# Reshaping a nanobody against an IclR-type helix-turn-helix protein

The target was an HTH iclR-type domain-containing protein from Bacillota, possibly a single domain of it: MKLTPAKLRYLLTIAALEKTGDGIRCIDIAVQLGVSRASACRMLSAFAGEGILSQEPDRTVRLTEAGRRMAQGYEDRFGQLYPFFHETLELSPYDARECAMALCASLSQGSMTALCESLDMKAGLPGC

The starting nanobody (VHH) was: EVQLVESGGGLVQAGGSLRLSCVASGISLGLGEMAWYRQPPGNERDWVATISPDKTLYADSVKGRFTVSRDNAKNTLYLQMNSLEPEDTATYYCWDVRLYIWGQGTLVTVSS

The two are predicted to dock like this:
């Protein structure tokens, strides 16, 4: 499944909120992302339809095992890309986040793996 | 409700100091990436300083004069501003890498 940058923002926000241990509702997502409750509810329903979320009896949501695995994969890639943009390319934190998110969302799995491996090989490199 | 509330701004003479605070409510700030930005009147928002678990980074224009810190127990980010200059006049905002919203900011005016 290919995510848009908007969907990726939702997925990573859900994963971050789930780590607090509290139940997650549409309003929690809407406030953190600065979007309407209606938009958040539509996206959460779409994720549930795609098997990324499950809806609990109390109207909270949780990541499925597949959703959790997907979120972790993107969190790992973001963690590698963001420092490259902020520290190596000296972009502001806001711009570095947006660039890293765009790449995480847009690149194929193979291209993303190749890029991250190239960045790892350059980590800690003195002048060559 | 998740909010970032900046405070501590005001009018100060050149050479003076101010300490800005950013209190988060509705979420824990955690140990992730946070930053200060500023927006001079009529201009774009500019990056000022970044704090992460293992380092701090500063824009060249503020190095040696500004210090970013945080107190996780109080869920608060700080910016200590020393040796203020008129060009530091701006509305100051805190920022968290996980959030897609901005607070109201706090206005700092440095008079000559």
């Amino acid at each position: 499944m290919k995510l848009t940058p908007a969907k990726l923002r939702y997925l990573l926000t859900i994963a971050a909120l789930e780590k607090t241990g509290d139940g997650i509702r549409c309003i929690d997502i809407a406030v953190q992302l600065g979007v309407s409750r209606a938009s958040a509810c539509r996206m959460l329903s779409a994720f549930a339809g795609e098997g990324i979320l499950s809806q609990e009896p109390d109207r909270t949501v949780r990541l499925t095992e597949a959703g959790r695995r997907m979120a972790q994969g993107y969190e790992d890639r973001f963690g590698q890309l963001y420092p490259f943009f902020h520290e190596t390319l000296e972009l502001s934190p806001y711009d570095a986040r947006e660039c890293a998110m765009a790449l995480c969302a847009s690149l194929s799995q193979g291209s993303m793996t190749a890029l991250c491996e190239s960045l790892d090989m350059k980590a800690g490199l003195p002048g060559c | 409700e998740v909010q970032l509330v900046e405070s501590g701004g005001g009018l100060v003479q050149a050479g003076g100091s101010l300490r800005l605070s950013c209190v988060a409510s509705g979420i824990s700030l955690g140990l992730g990436e946070m930053a200060w930005y500023r927006q001079p009147p009529g201009n774009e928002r500019d990056w000022v300083a970044t704090i992460s678990p293992d380092k701090t980074l500063y824009a060249d224009s503020v190095k040696g004069r500004f210090t970013v810190s945080r107190d996780n127990a109080k869920n608060t980010l700080y910016l200590q501003m020393n040796s203020l200059e008129p060009e530091d006049t701006a509305t100051y905002y805190c920022w968290d890498v996980r959030l897609y919203i901005w607070g109201q900011g706090t206005l700092v005016t440095v008079s000559s």

The site was mostly helical. The binder's CDR1, CDR2 and framework covered target Tyr82, His86, Glu87, Pro93 and Tyr94, while CDR3 surrounded target Arg97 and reached Arg9, Gln32 and Phe78. Numbering is sequential along each chain and follows no antibody scheme.

All structures, and the effect of every substitution, came from computer predictions rather than measurements. Each mutant was built on the baseline, the best design up to that point, and compared with it. Substitutions were always in the binder.

## Mutant 1

Arginine in place of both Gly32 and Leu99, with serine in place of Tyr100, was predicted to weaken binding. Gly32 had no steady contact, but Leu99 had rested against target Gln32, and Tyr100 against target Arg9, Leu33 and Arg97. The mutant could not be placed reliably on the target, so lost CDR3 packing was only a possible cause.

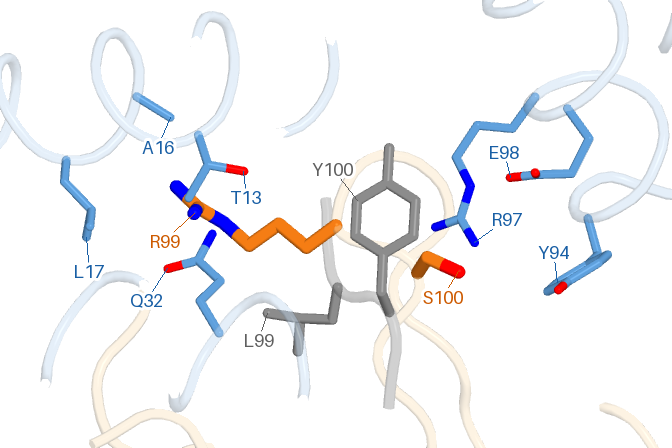
Serine in place of Tyr100 and arginine in place of Leu99, overlaid on the earlier pose, with old side chains gray, new ones orange and target residues, including Gln32 and Arg97, blue. Here and below, any dashes link polar atoms that lie close in one sampled model; the discussion ignores those that don't recur across predictions.

## Mutant 2

Arginine in place of Leu99, alone, was predicted to weaken binding. Besides touching target Gln32, this CDR3 leucine had hydrogen-bonded through its backbone to target Arg97. No dependable pose emerged, though a positive charge near Arg97 may have suited this version of the loop poorly.

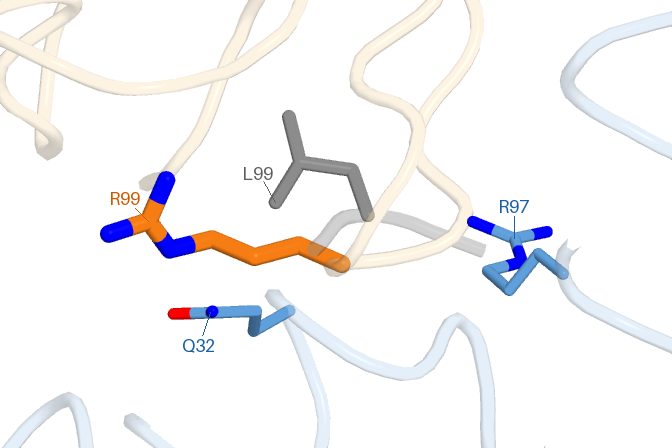
Arginine in place of Leu99, overlaid on the earlier pose beside target Gln32 and Arg97.

## Mutant 3

Leucine in place of Glu33, tyrosine in place of Leu57 and valine in place of Trp95 left predicted binding about the same. The nanobody, however, sat differently. Position 33 in CDR1 moved from target Tyr82 to Leu17 and Gln32, and position 57 in CDR2 from target His86 to Thr20 and Asp22. Trp95 had covered target Pro93, Tyr94 and Arg97, whereas the smaller valine found no steady partner. The starting design remained the baseline.

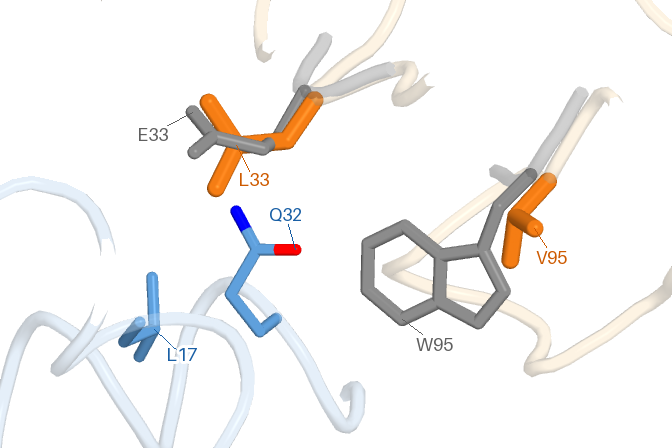
Leucine in place of Glu33 and valine in place of Trp95, with target Leu17 and Gln32 and the old binder overlaid on the new pose.

## Mutant 4

With tryptophan in place of Val97, aspartate in place of Leu99 and glutamine in place of Tyr100, binding was predicted to weaken. Binder Val97 had nestled among target Phe78, Tyr82 and Arg97. Tryptophan may have crowded that space, but with three CDR3 changes and no reliable pose, the cause stayed open.

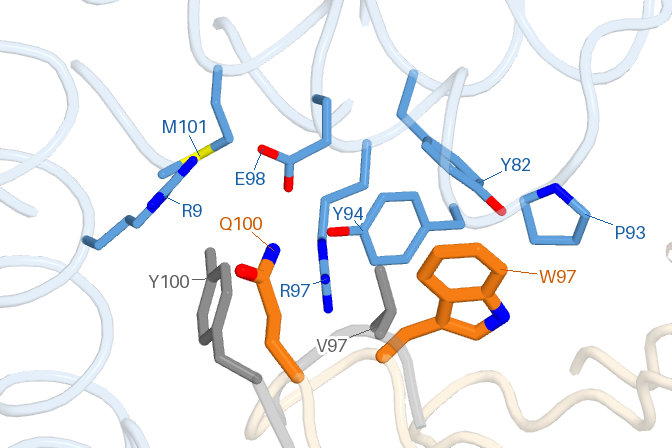
Glutamine in place of Tyr100 and tryptophan in place of Val97, overlaid on the earlier pose near target Arg9, Tyr82 and Arg97.

## Mutant 5

Lysine in place of Leu57, leucine in place of Arg98 and serine in place of Tyr100 were predicted to strengthen binding greatly. Arg98 had only grazed target Gln32 and Arg97. In a shifted pose, Leu98 lay against target Leu12 and Phe78 and hydrogen-bonded through its backbone to target Arg97. Ser100 made a backbone hydrogen bond to target Arg9, Lys57 kept the contact with target His86, and the unchanged Leu99 reached target Leu12.

Trading a charge for a hydrophobic side chain beside nonpolar residues plausibly helped, although that change was never isolated. All three substitutions entered the baseline.

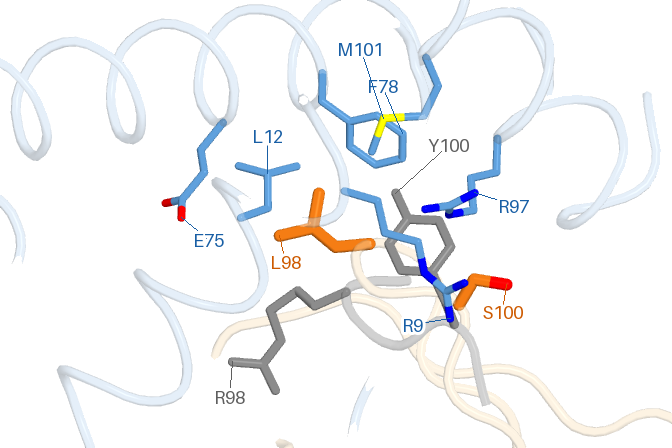
Serine in place of Tyr100 and leucine in place of Arg98 near target Arg9, Leu12, Phe78 and Arg97, with the old binder overlaid on the new pose.

## Mutant 6

Lysine in place of Gly26, phenylalanine in place of Leu98, arginine in place of Leu99 and isoleucine in place of Ser100 sharply weakened predicted binding. Gly26 had hardly touched the target, but the two leucines had covered target Leu12, Ala16 and Phe78. Disturbing that hydrophobic fit was a possible cause, which the uncertain pose could not confirm.

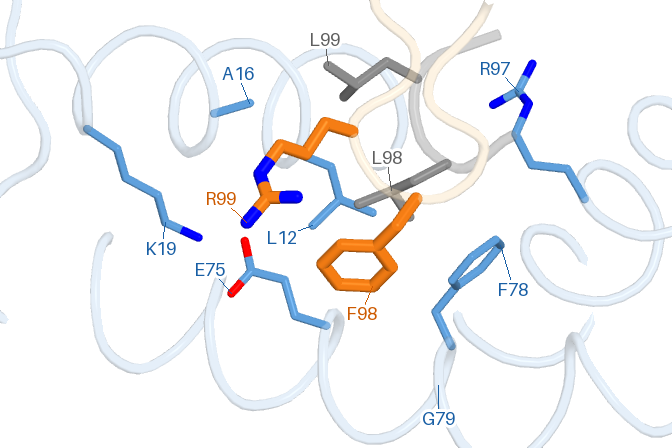
Phenylalanine in place of Leu98 and arginine in place of Leu99, with target Leu12, Ala16, Phe78 and Arg97.

## Mutant 7

This mutant put lysine in place of Thr50, asparagine in place of both Lys55 and Leu99, and phenylalanine in place of Ser100, and was predicted to bind far more weakly. In CDR2, Thr50 had hydrogen-bonded to target His86, and Lys55 had formed a salt bridge with target Glu87. Asparagine offers neither lysine's charge nor leucine's nonpolar surface, so several losses may have added up. No trustworthy pose was found.

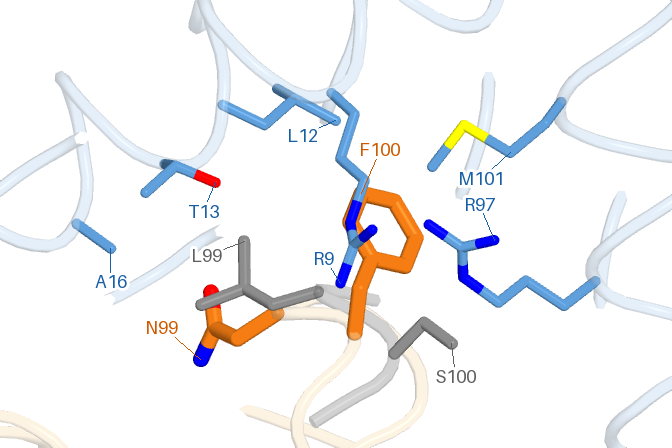
Phenylalanine in place of Ser100 and asparagine in place of Leu99, overlaid on the earlier pose near target Arg9, Leu12 and Arg97.

## Mutant 8

Leucine in place of Glu33, tyrosine in place of Thr50 and glutamine in place of Ile101 were predicted to weaken binding greatly. Glu33 and Thr50 had hydrogen-bonded to target Tyr82 and His86, respectively, while Ile101 had only brushed target Gln32. The new contacts were too uncertain to explain the drop.

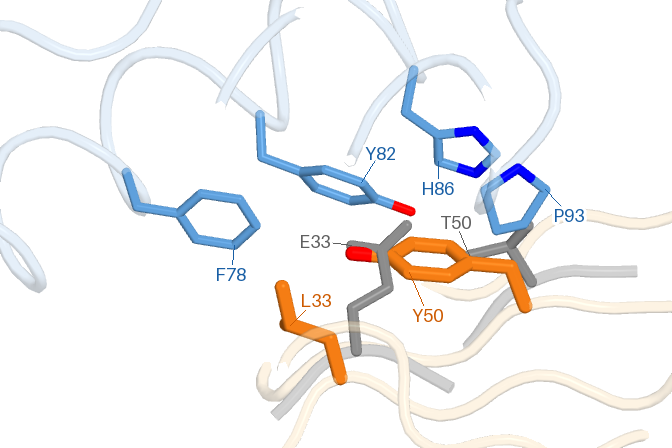
Tyrosine in place of Thr50 and leucine in place of Glu33, with target Phe78, Tyr82, His86 and Pro93.

## Mutant 9

Isoleucine in place of Val97 weakened predicted binding. It kept valine's packing against target Phe78, Tyr82 and Arg97 and the backbone hydrogen bond to that arginine, but binder Glu33 lost its hydrogen bond to target Tyr82. One extra carbon may have been enough to disturb an already filled space.

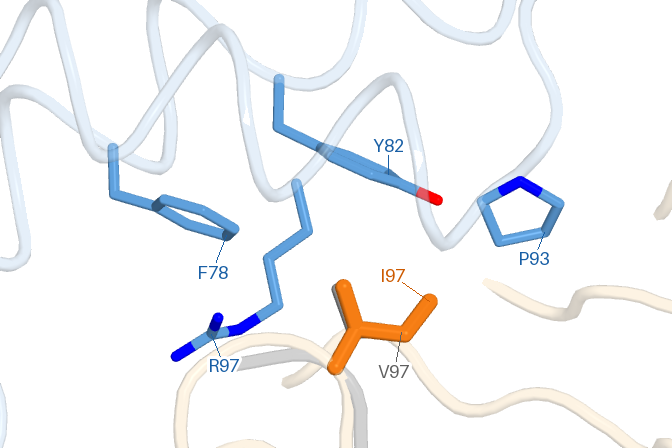
Isoleucine in place of Val97, among target Phe78, Tyr82, Pro93 and Arg97.

## Mutant 10

Glycine in place of Lys57 made little difference to predicted binding. Position 57 lost contact with target His86, and binder Thr50 shifted its packing from that histidine to target Pro93. The lysine side chain therefore seemed to contribute little, though it stayed in the baseline.

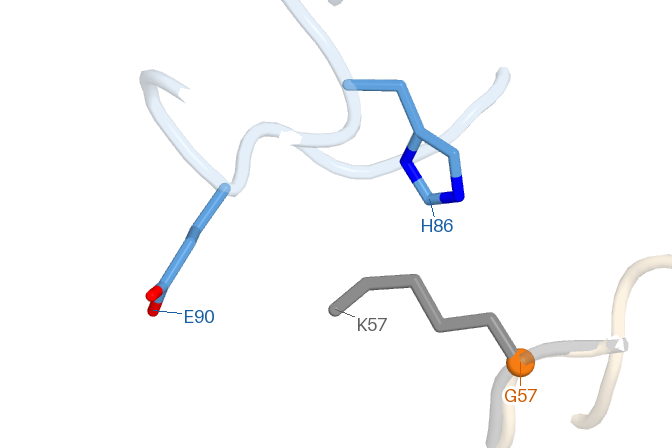
Glycine in place of Lys57, with target His86 and Glu90.

## Mutant 11

Phenylalanine in place of Ala35 was predicted to weaken binding severely. This CDR1 alanine had sat directly against target Pro93, and the mutant had no convincing pose. The surfaces probably met too closely there to admit an aromatic ring.

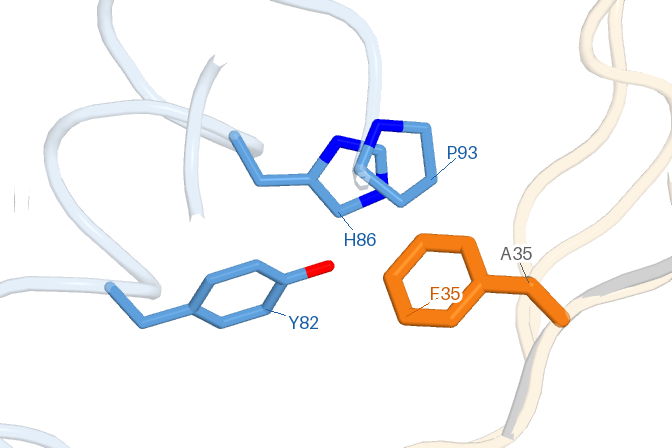
Phenylalanine in place of Ala35, overlaid on the earlier pose near target Tyr82, His86 and Pro93.

## Mutant 12

With leucine in place of Glu33, serine in place of Ala35 and asparagine in place of Leu99, much weaker binding was predicted. Leucine could not reproduce glutamate's hydrogen bond to target Tyr82, and polar groups replaced nonpolar ones that had faced target Pro93 and Leu12. Any of these may have mattered, as the pose was unresolved.

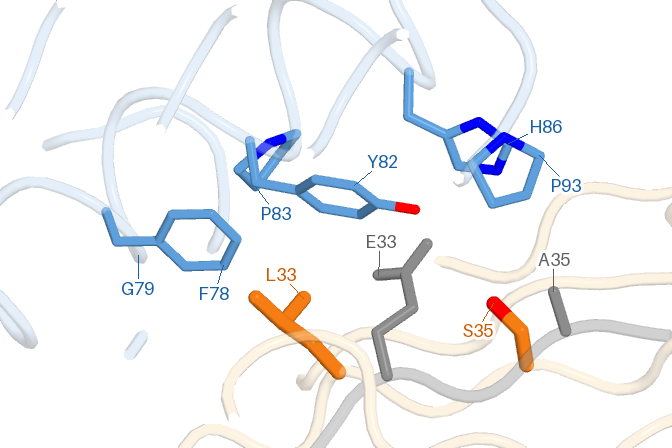
Leucine in place of Glu33 and serine in place of Ala35, with target Phe78, Tyr82, His86 and Pro93.

## Mutant 13

Isoleucine in place of Gly26 was predicted to strengthen binding greatly. The CDR1 glycine had merely skimmed target Ala16 and Thr20, whereas isoleucine settled against target Leu17 and Thr20. Nearby, binder Gln3 gained contact with target Gln32, while binder Val2 lost its backbone hydrogen bond to it. The gain probably came from covering nonpolar helix surface that glycine could not reach. Ile26 joined the baseline.

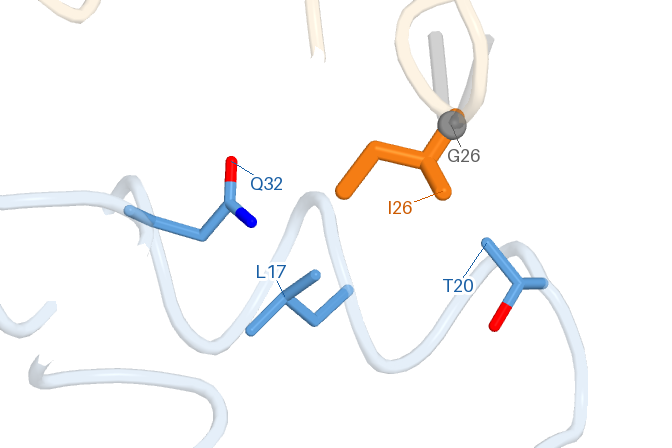
Isoleucine in place of Gly26, with target Leu17, Thr20 and Gln32.

## Mutant 14

Valine in place of Thr50, glutamate in place of Asp54, histidine in place of Lys55 and isoleucine in place of Leu98 made predicted binding far weaker. Val50 touched target His86 and Pro93 but lacked threonine's hydrogen bond, and position 54 still had no steady contact. His55 exchanged the salt bridge to target Glu87 for a hydrogen bond. Ile98 kept target Phe78 but lost Leu12 and Glu75, perhaps because it branches closer to the backbone than leucine. These effects could not be separated.

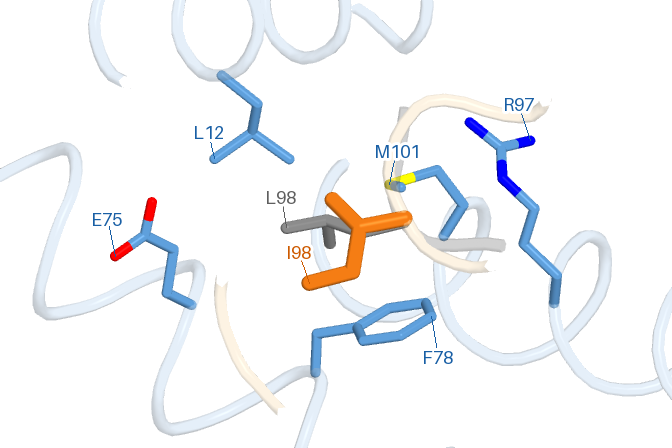
Isoleucine in place of Leu98, with target Leu12, Glu75, Phe78 and Arg97.

## Mutant 15

Leucine in place of Ile27, arginine in place of both Gly32 and Leu99, and tryptophan in place of Thr50 were predicted to strengthen binding. Leu27 scarcely reached target Ala16, but binder Arg32 formed a new salt bridge with target Glu75. Trp50 spread across target Tyr82, His86 and Pro93 and hydrogen-bonded to the tyrosine, as binder Glu33 ceased to do so.

Arg99 kept the backbone hydrogen bond to target Arg9 and the packing against target Leu12 and Thr13 that leucine had by then, and added Ala16. Arginine had hurt here in mutant 2, so its acceptance may have depended on the shifted loop and its neighbors. All four substitutions were carried forward, with no way to credit just one.

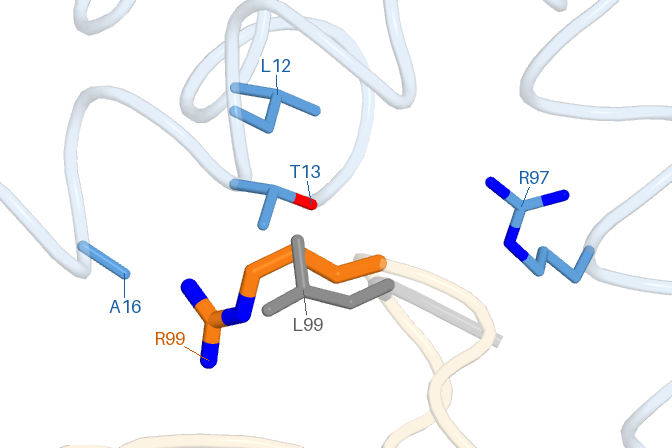
Arginine in place of Leu99, with target Leu12, Thr13, Ala16 and Arg97.

## Mutant 16

Leucine in place of Ala35, glycine in place of Lys57 and isoleucine in place of Arg99 were predicted to weaken binding greatly. The replaced residues had met the target at Pro93, at His86 and around Leu12, respectively. No reliable pose remained. Crowding at position 35 would fit mutant 11, but the other changes could also have contributed, and the baseline stood.

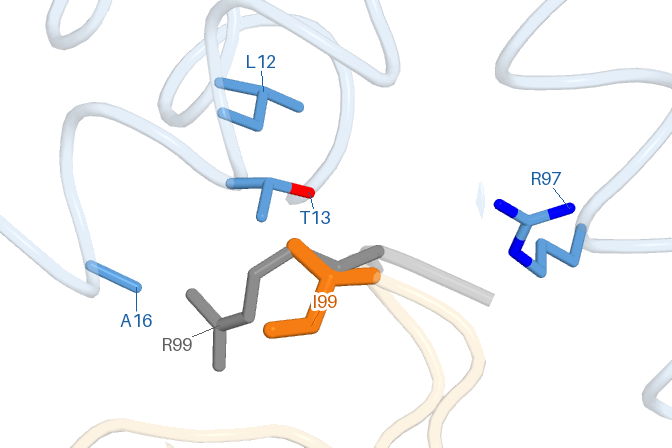
Isoleucine in place of Arg99, with target Leu12, Thr13, Ala16 and Arg97.

## What this target wants from a binder

Mutant 15 was the best design, with a confidently modelled interface and far stronger predicted binding than the start: EVQLVESGGGLVQAGGSLRLSCVASILSLGLREMAWYRQPPGNERDWVAWISPDKTKYADSVKGRFTVSRDNAKNTLYLQMNSLEPEDTATYYCWDVLRSIWGQGTLVTVSS

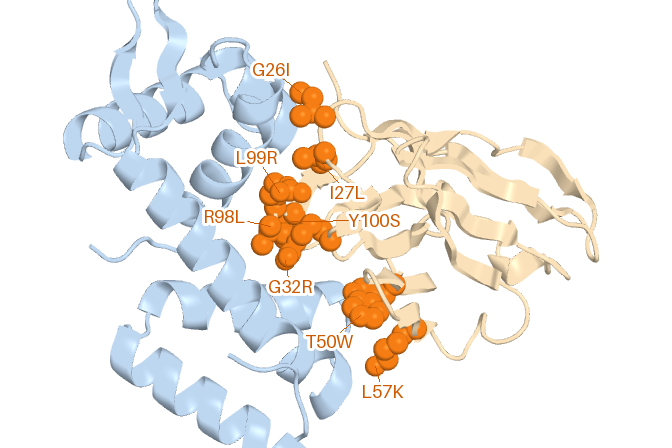
The final complex, with the target pale blue, the binder pale orange and side chains that differ from the start as orange spheres.

The predictions favored a CDR3 whose backbone hydrogen-bonded to target Arg9 and Arg97, with compact Val97 and hydrophobic Leu98 against target Phe78, a small serine at 100, and Trp95 over target Pro93 and Tyr94. Position 99 suited leucine or, in the final setting, arginine, whose long chain could also lie along the target helix.

Outside CDR3, the clearest predicted gain was a hydrophobic isoleucine at 26, facing target Leu17 and Thr20. The favored design also kept a small alanine at 35 against target Pro93, laid Trp50 over target Tyr82 and His86, and paired binder Arg32 and Lys55 with target Glu75 and Glu87. Positions 32, 50 and 55 were only ever changed alongside others, and the side chain at 57 seemed dispensable.

The predictions argued most directly against extra bulk at binder positions 35 and 97. Less certainly, since the evidence came from combined substitutions, they disfavored short polar residues at 99, replacing Leu98 and giving up the positive charge at 55.